# Changing a nanobody against the methyltransferase CheR

A methionine stands where a short proline-leucine-lysine loop runs into a helix in our target, the chemotaxis protein methyltransferase CheR from Burkholderiales. The site also takes in a helical stretch that runs from an aspartate and a serine to several leucines. All structures and binding outcomes here are computed, and none is measured.

Target sequence: MGVEGMQAQAAGDLVVLVVDDNVDAADSLRCLLELLGCTAVTAYDGPSAVQLAAQARVQLAIIDLDLPGFDGCEVLRRLKSDASLAPERAVCLTGQGRSADRQRCLNAGFDEFWSKPLKMTDLSRALVSSQEAMRARLGQRGAVVLDADATERAR

Starting nanobody: QVQLQESGGGLEQAGDSLRLSCAASGLTSDFFAIGWFRQAPGKEREFVAYINWPVGKTYYTNSVKGRFTISRDNAKNTVYLQMNSLKPEDTAVYYCARGDLVVFTDKPEDYDYWGQGTQVTVSS

The predicted pose of the binder on its target:
Amino acid sequence: MGVEGMQAQAAGDLVVLVVDDNVDAADSLRCLLELLGCTAVTAYDGPSAVQLAAQARVQLAIIDLDLPGFDGCEVLRRLKSDASLAPERAVCLTGQGRSADRQRCLNAGFDEFWSKPLKMTDLSRALVSSQEAMRARLGQRGAVVLDADATERAR
Amino acid sequence: QVQLQESGGGLEQAGDSLRLSCAASGLTSDFFAIGWFRQAPGKEREFVAYINWPVGKTYYTNSVKGRFTISRDNAKNTVYLQMNSLKPEDTAVYYCARGDLVVFTDKPEDYDYWGQGTQVTVSS
């Protein structure tokens, strides 16, 4: 999937929360997300991530497991404890791909677990998934209409 | 397959300038990063500079900020490291490396492809 395809498919409404205590990594991901047409908000620790989520409806959260304060699993637990803060989809990011870390992330409610370094293929897949979920929610009546149209054309 | 070839190393005097080149071939993605790393005798390979595609975001280790500039020439698939105000402590083998990643990292293990290196020696 190329940049042009991603930009043409970019959801201008898609809000992505990036949480990573490595400031340069978080900021470089924000820049990429903005190039792809997303709104990206960055936090560099657990408490700030929860505070930022209260200010915007987040569709996708990409959260580093190892954070100062409380870790990425605790961040997600706090976000999910309040329906107004809960992201539609959450990804855990870690420097070590140990199975124990993977299980901790899944138990905390992450949808995916990625090992650093972040790969474009993983990011693209997560963005497409979040965009599809958002479109399905916004177009529930549209999806019913499209099914009816498809049935008429099949006649 | 990705292949990287550094060039431009040599012997310089403190205060001089030198430009390294990293020619890349076999690129199949618009989403990657090139990093420059260096290794002095008896030391571990350390990060110097980073540039990514397509954003063109750059980062530098603190000891080279203001002296070194990383840049790219997309038409030639080449990355440059302009090294000004060279110091004896800049003496090292310089490597370019590529990762199929666009998020900044200064860790050598995050890069998948490496050049063979070019020696830079700076005398007092």

Residues are numbered sequentially along each chain, with no antibody numbering scheme. In each step a script makes one change to the parent sequence, the best nanobody so far. The change is carried forward only if it is predicted to be an improvement.

## Step 1: p.Asp110Gly

Asp110, in the nanobody's CDR3, rests against target Pro117. Removing its side chain is expected to hurt badly, and the variant has no reliable pose. Glycine may both give up the contact and loosen the loop.

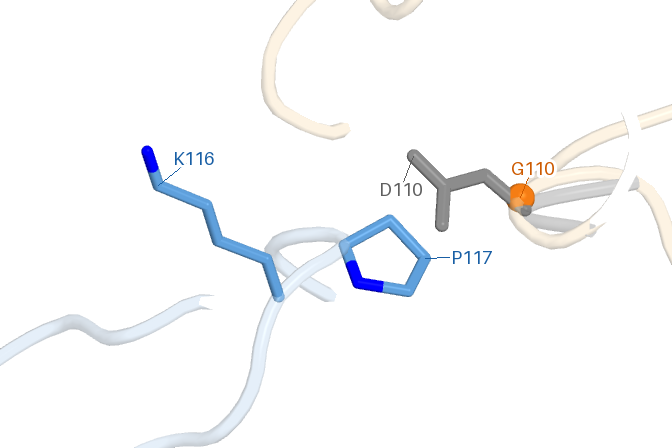
p.Asp110Gly is laid onto the parent's pose near target Lys116 and Pro117, with the old side chain in gray, the new residue in orange and the target in blue. Only one of the repeated predictions is pictured each time, with dashes for its possible hydrogen bonds; the text follows the consensus of the predictions, so the two can differ.

## Step 2: p.Phe104Leu

Phe104 of CDR3 lies against target Asp24, and its backbone hydrogen-bonds to target Ser28. The predicted effect of leucine is strongly negative, with the binding mode left uncertain. Leucine is also hydrophobic, so the flat shape of the ring may be what matters.

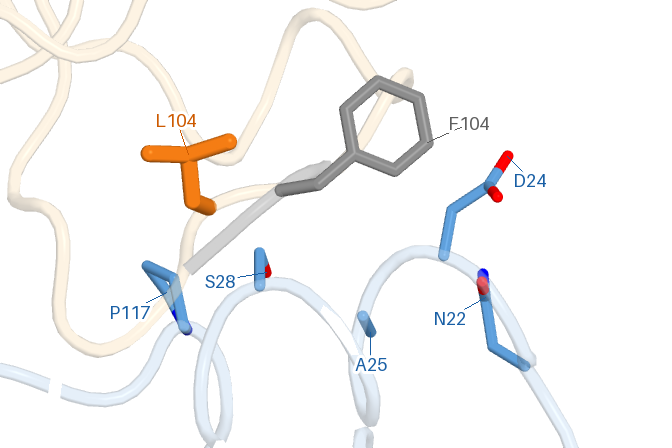
p.Phe104Leu is overlaid on the parent's pose beside target Asp24, Ala25 and Ser28.

## Step 3: p.Phe104Asn

The same ring, next to target Asp24 and Ser28, now gives way to a small amide. This is predicted to be harmful, though less so than leucine. No dependable pose emerges, and polarity apparently cannot make up for the missing ring.

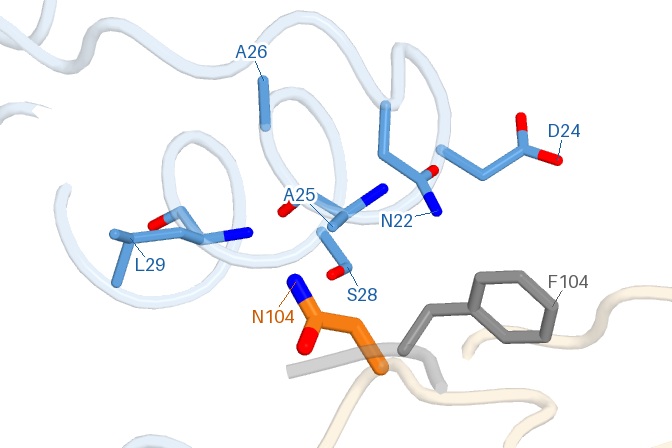
p.Phe104Asn is placed on the parent's pose among target Asn22, Asp24 and Ser28.

## Step 4: p.Asp100Asn

Asp100 of CDR3 only grazes target Lys119 and Met120. Replacing it with its uncharged counterpart is predicted to be highly deleterious, and the nanobody cannot be placed with confidence. Such light contacts hardly explain the loss, but the carboxylate may attract the lysine or help shape CDR3.

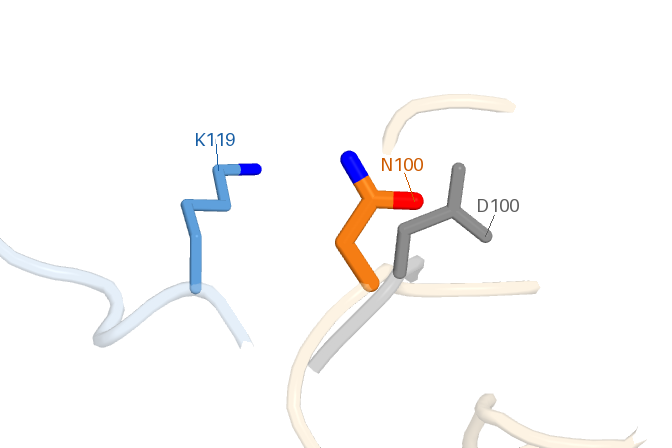
p.Asp100Asn is superimposed on the parent's pose near target Lys119.

## Step 5: p.Leu101Lys

Leu101 of CDR3 sits against the ring of target Pro117. Lysine here is expected to hurt a great deal, and it leaves the pose unresolved. A positive charge probably suits neither the nonpolar proline nor the target lysines that flank it.

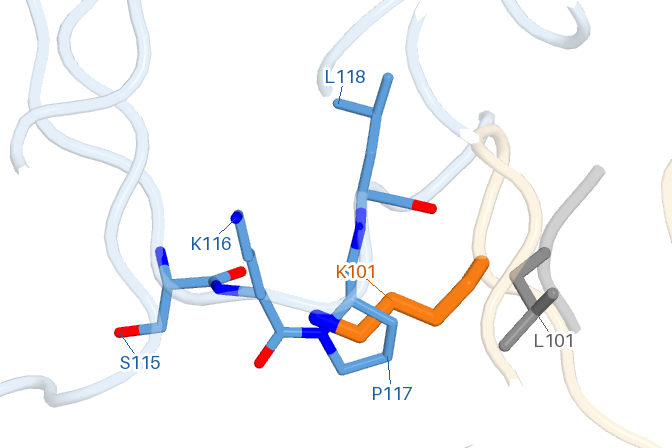
p.Leu101Lys is shown on the parent's pose beside target Lys116, Pro117 and Leu118.

## Step 6: p.Phe104Asp

This change puts a carboxylate in place of the CDR3 ring that touches target Asp24. The predicted effect is negative, again without a trustworthy pose. Charge repulsion is possible, but the neutral replacements fare no better, so loss of the ring is the likelier common cause.

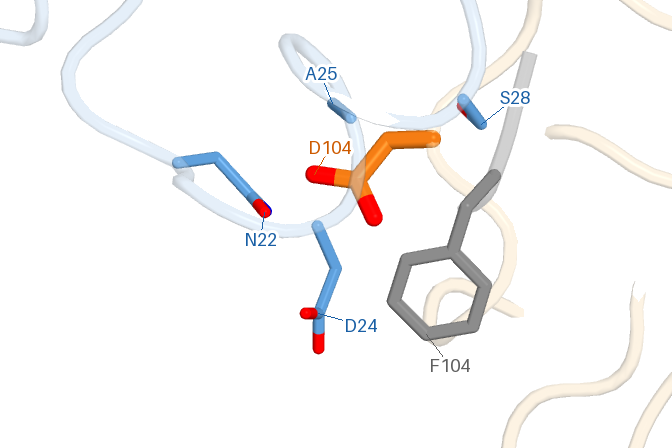
p.Phe104Asp is laid onto the parent's pose near target Asn22, Asp24 and Ser28.

## Step 7: p.Val102Asn

Val102 of CDR3 makes a hydrophobic contact with target Leu32. Asparagine is predicted to be very harmful, and no clear binding mode is found. An amide facing leucine would probably shed water without gaining a hydrogen-bond partner.

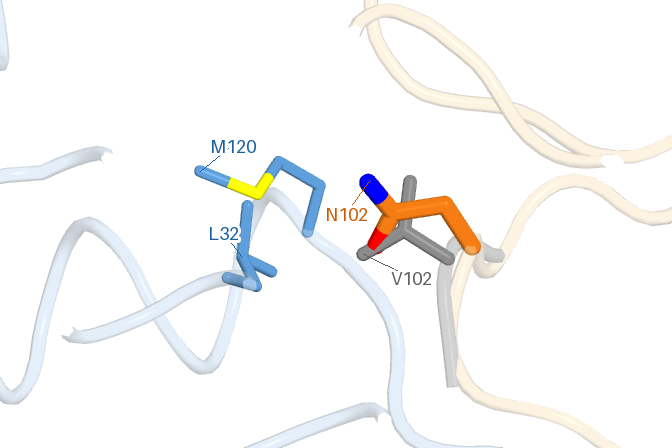
p.Val102Asn is overlaid on the parent's pose by target Leu32 and Met120.

## Step 8: p.Phe31Lys

Phe31, in CDR1, nestles among target Gly2, Val3, Leu32 and Met120. A change to lysine is predicted to be deleterious, and the resulting pose is doubtful. This nonpolar patch likely prefers a broad ring to a flexible, charged chain.

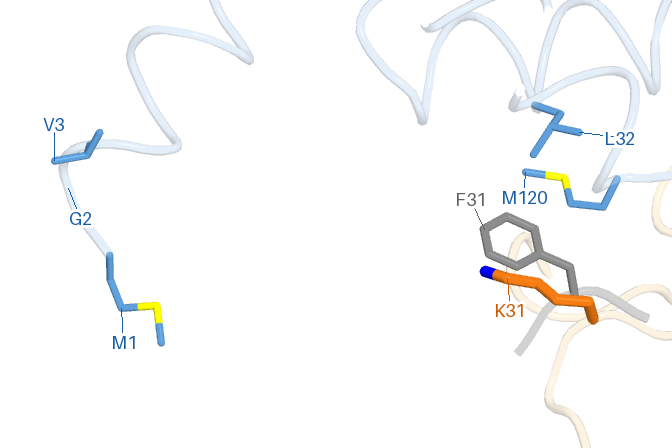
p.Phe31Lys is shown with target Gly2, Val3, Leu32 and Met120.

## Step 9: p.Val55Phe

Val55, in CDR2, just brushes target Cys31, Leu32 and Leu35. The predicted effect of phenylalanine is strongly negative, with no convincing placement of the nanobody. The chemistry matches the surface, so the rigid ring may simply be too bulky.

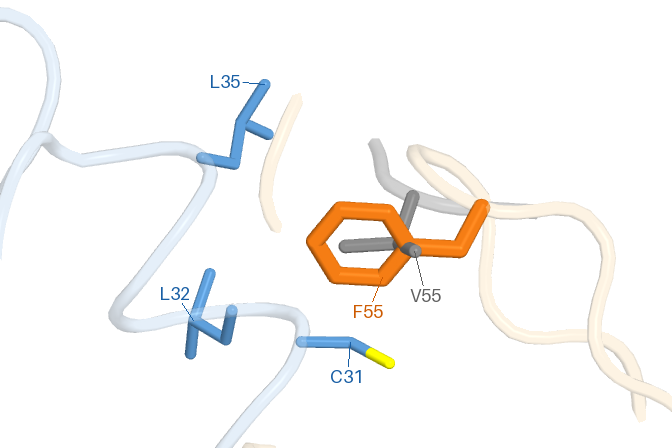
p.Val55Phe is shown beside target Cys31, Leu32 and Leu35.

## Step 10: p.Tyr59Asn

Tyr59 of CDR2 leans on target Asp24 and Ser28 and hydrogen-bonds to the Asp24 backbone. Asparagine is expected to hurt severely, and the pose becomes unreliable. It can form hydrogen bonds, but it probably lacks tyrosine's reach and contact surface.

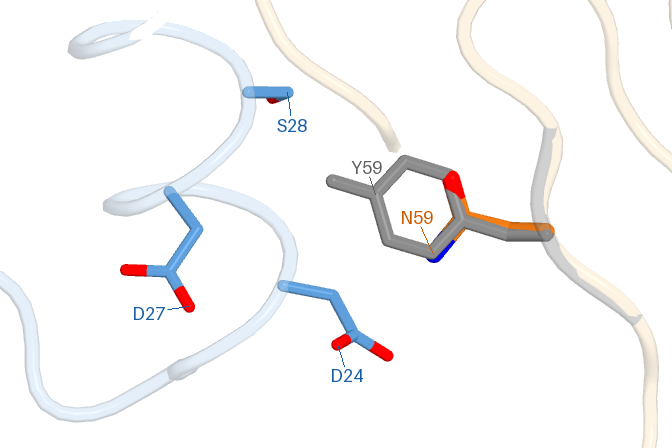
p.Tyr59Asn is placed on the parent's pose near target Asp24, Asp27 and Ser28.

## Step 11: p.Pro54Ala

Pro54 of CDR2 presses against target Leu35. Alanine is predicted to be highly beneficial, and this variant becomes the parent sequence.

Ala54 itself only skims target Leu32 and Leu35, and the gains lie elsewhere. Nanobody Lys57 forms a salt bridge with target Asp24. Nanobody Asp100 settles against target Lys119 and makes a backbone-to-backbone hydrogen bond with target Met120. Meanwhile, nanobody Phe31 loses target Val3, and nanobody Tyr59 loses both its contact with target Ser28 and its bond to the target Asp24 backbone. Removing the proline's constraint may let CDR2 relax and the whole nanobody seat differently.

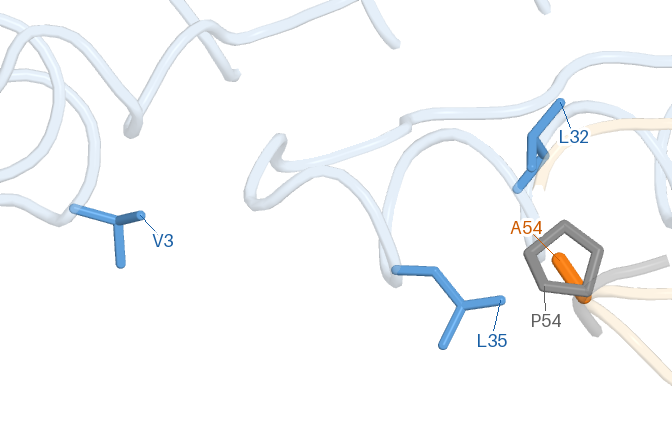
p.Pro54Ala is shown with target Val3, Leu32 and Leu35.

## Step 12: p.Asp110Phe

In the new parent sequence, Asp110 of CDR3 still touches target Pro117. Phenylalanine is predicted to be harmful. Its ring keeps the proline contact, so the contacts do not explain the decline. The aspartate's charge, close to the lysines of that target loop, may be what is missed.

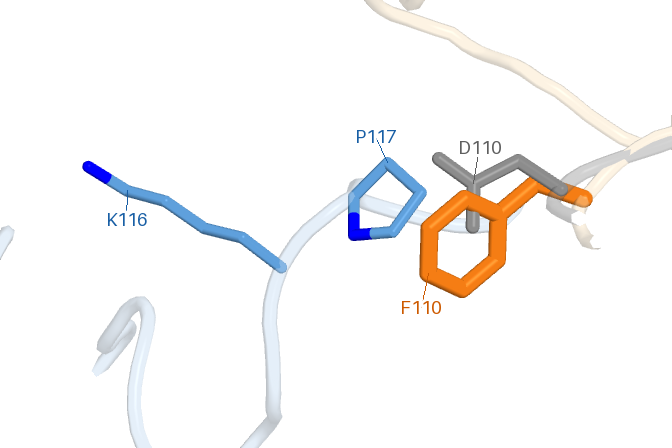
p.Asp110Phe is shown next to target Lys116 and Pro117.

## Step 13: p.Asp110Ile

Isoleucine now replaces the same aspartate beside target Pro117. The predicted effect is strongly negative, and no credible pose remains. Like phenylalanine it removes the charge, and its branching near the backbone may also strain the loop.

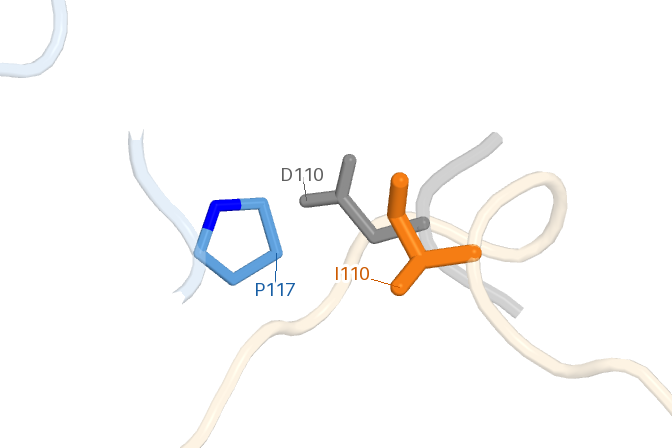
p.Asp110Ile is shown against target Pro117.

## Step 14: p.Asp100Tyr

By now, Asp100 of CDR3 lies against target Lys119 and Met120. It hydrogen-bonds to the backbone of target Met120 and Thr121, and to the threonine's side chain. Tyrosine is expected to hurt greatly, leaving the binding mode undefined. A small carboxylate is well suited to the free backbone NH groups at the start of a helix, which could explain why neither tyrosine nor asparagine substitutes for it.

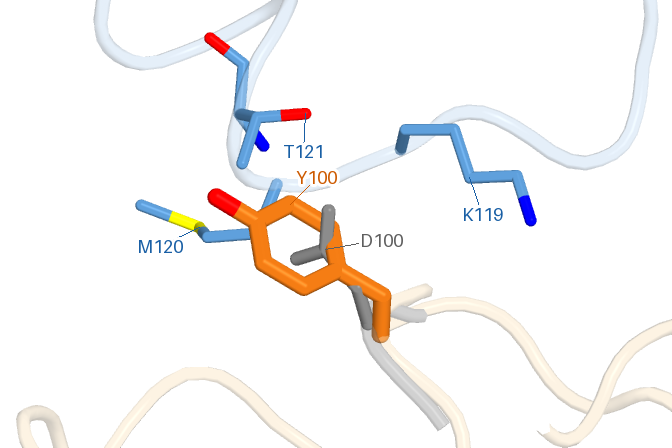
p.Asp100Tyr is superimposed on the parent's pose by target Lys119, Met120 and Thr121.

## Step 15: p.Val55Ile

Val55 of CDR2 now sits against target Cys31 and Leu32. Lengthening it by one carbon is expected to help, and the change joins p.Pro54Ala in the parent sequence. Ile55 keeps those contacts and also reaches target Ser28. It probably fills a little spare room without the bulk of phenylalanine, although that ring was tried with Pro54 still present.

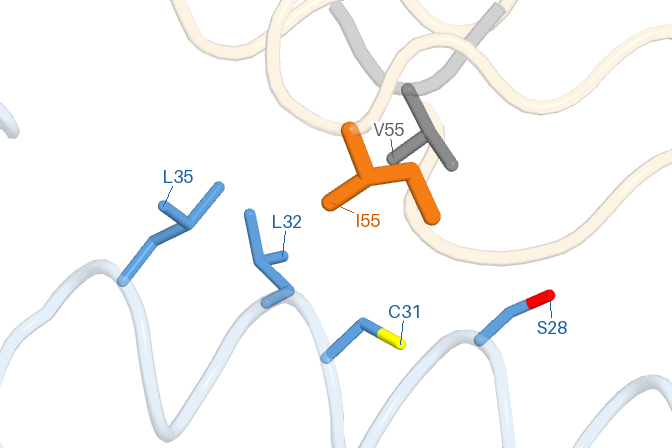
p.Val55Ile is shown among target Ser28, Cys31, Leu32 and Leu35.

## Step 16: p.Tyr59Thr

Tyr59 of CDR2 both touches and hydrogen-bonds to target Asp24. Threonine is predicted to be deleterious. Thr59 makes no lasting contact with the target, which suggests that it, like asparagine, is too short.

Nanobody Lys57 also loses its hydrogen bond to target Ser28, though it moves against target Asp24. Nanobody Thr105 now meets target Pro117, and nanobody Asp110 gains a backbone hydrogen bond to target Lys119, but these additions apparently do not compensate.

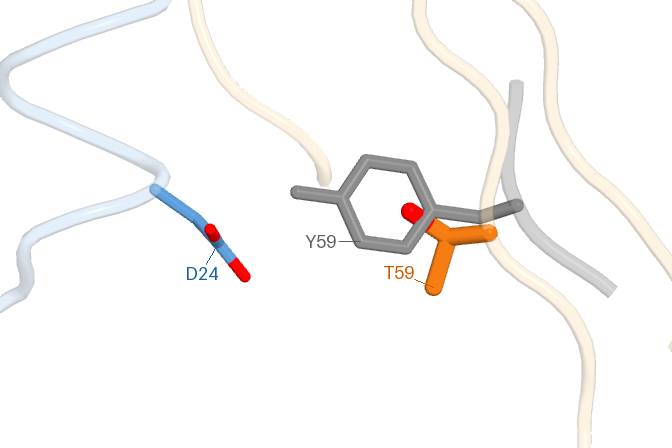
p.Tyr59Thr is shown near target Asp24.

## Step 17: p.Asp110Gln

Glutamine puts a longer, neutral, polar side chain in place of the CDR3 aspartate touching target Pro117. It is predicted to be very harmful, and the pose is uncertain. Every replacement tried here removes the negative charge, which points to an electrostatic or loop-shaping role for the aspartate.

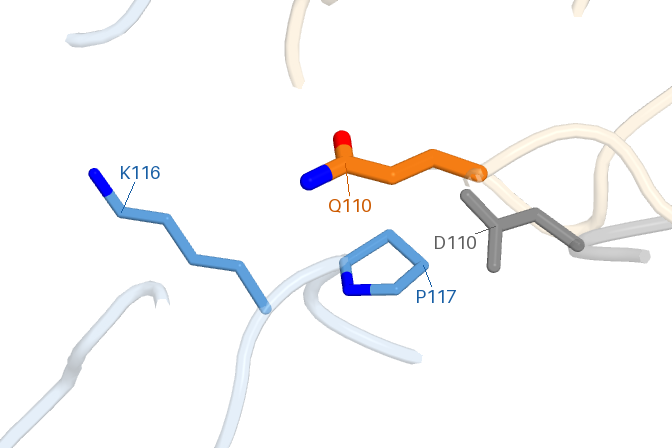
p.Asp110Gln is shown beside target Lys116 and Pro117.

## The resulting nanobody

The best design carries p.Pro54Ala and p.Val55Ile. It is predicted to be a large improvement on the start, and its modelled interface is moderately confident.

Final sequence: QVQLQESGGGLEQAGDSLRLSCAASGLTSDFFAIGWFRQAPGKEREFVAYINWAIGKTYYTNSVKGRFTISRDNAKNTVYLQMNSLKPEDTAVYYCARGDLVVFTDKPEDYDYWGQGTQVTVSS

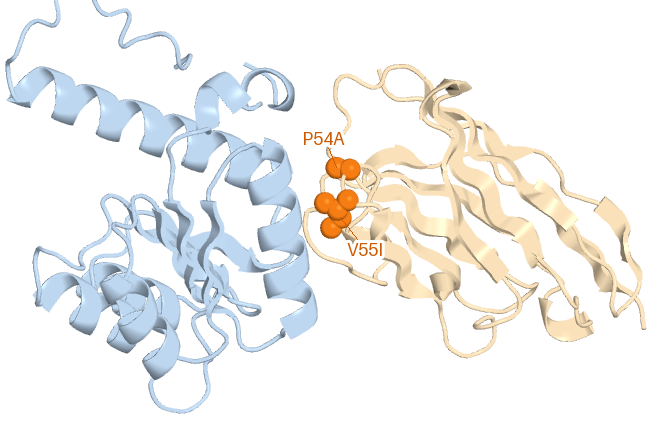
The whole final complex is shown with the target in pale blue, the nanobody in pale orange and the side chains that differ from the start as orange spheres.

## What this target wants from a binder

The predictions favor well-fitted hydrophobic side chains around target Leu32 and Met120. In the final model, nanobody Phe31 covers both, along with target Val3 and Leu36. Nanobody Val102 reaches both as well, touches target Leu29 and Leu118, and pairs its backbone with that of Leu118. Nanobody position 55 favors a medium-sized aliphatic side chain against target Ser28, Cys31 and Leu32, with alanine preferred to proline at position 54.

Around this patch, the predictions favor specific polar partners. Nanobody Asp100 supplies a small acid for target Met120 and Thr121 at the start of their helix. Nanobody Lys57 and Tyr59 offer a positive charge and a long hydrogen-bonding side chain to target Asp24. Beside target Pro117, leucine is favored at nanobody position 101 and aspartate at 110. Nanobody Phe104 also seems worth keeping, although it is not among the final model's main contacts.

The predictions disfavor charges or amides at nanobody positions 31, 101 and 102, a bulky ring at 55, shorter side chains at 59 or 104, and loss of the acid at 100 or 110. Light contact alone is a poor sign that a residue can be freely changed.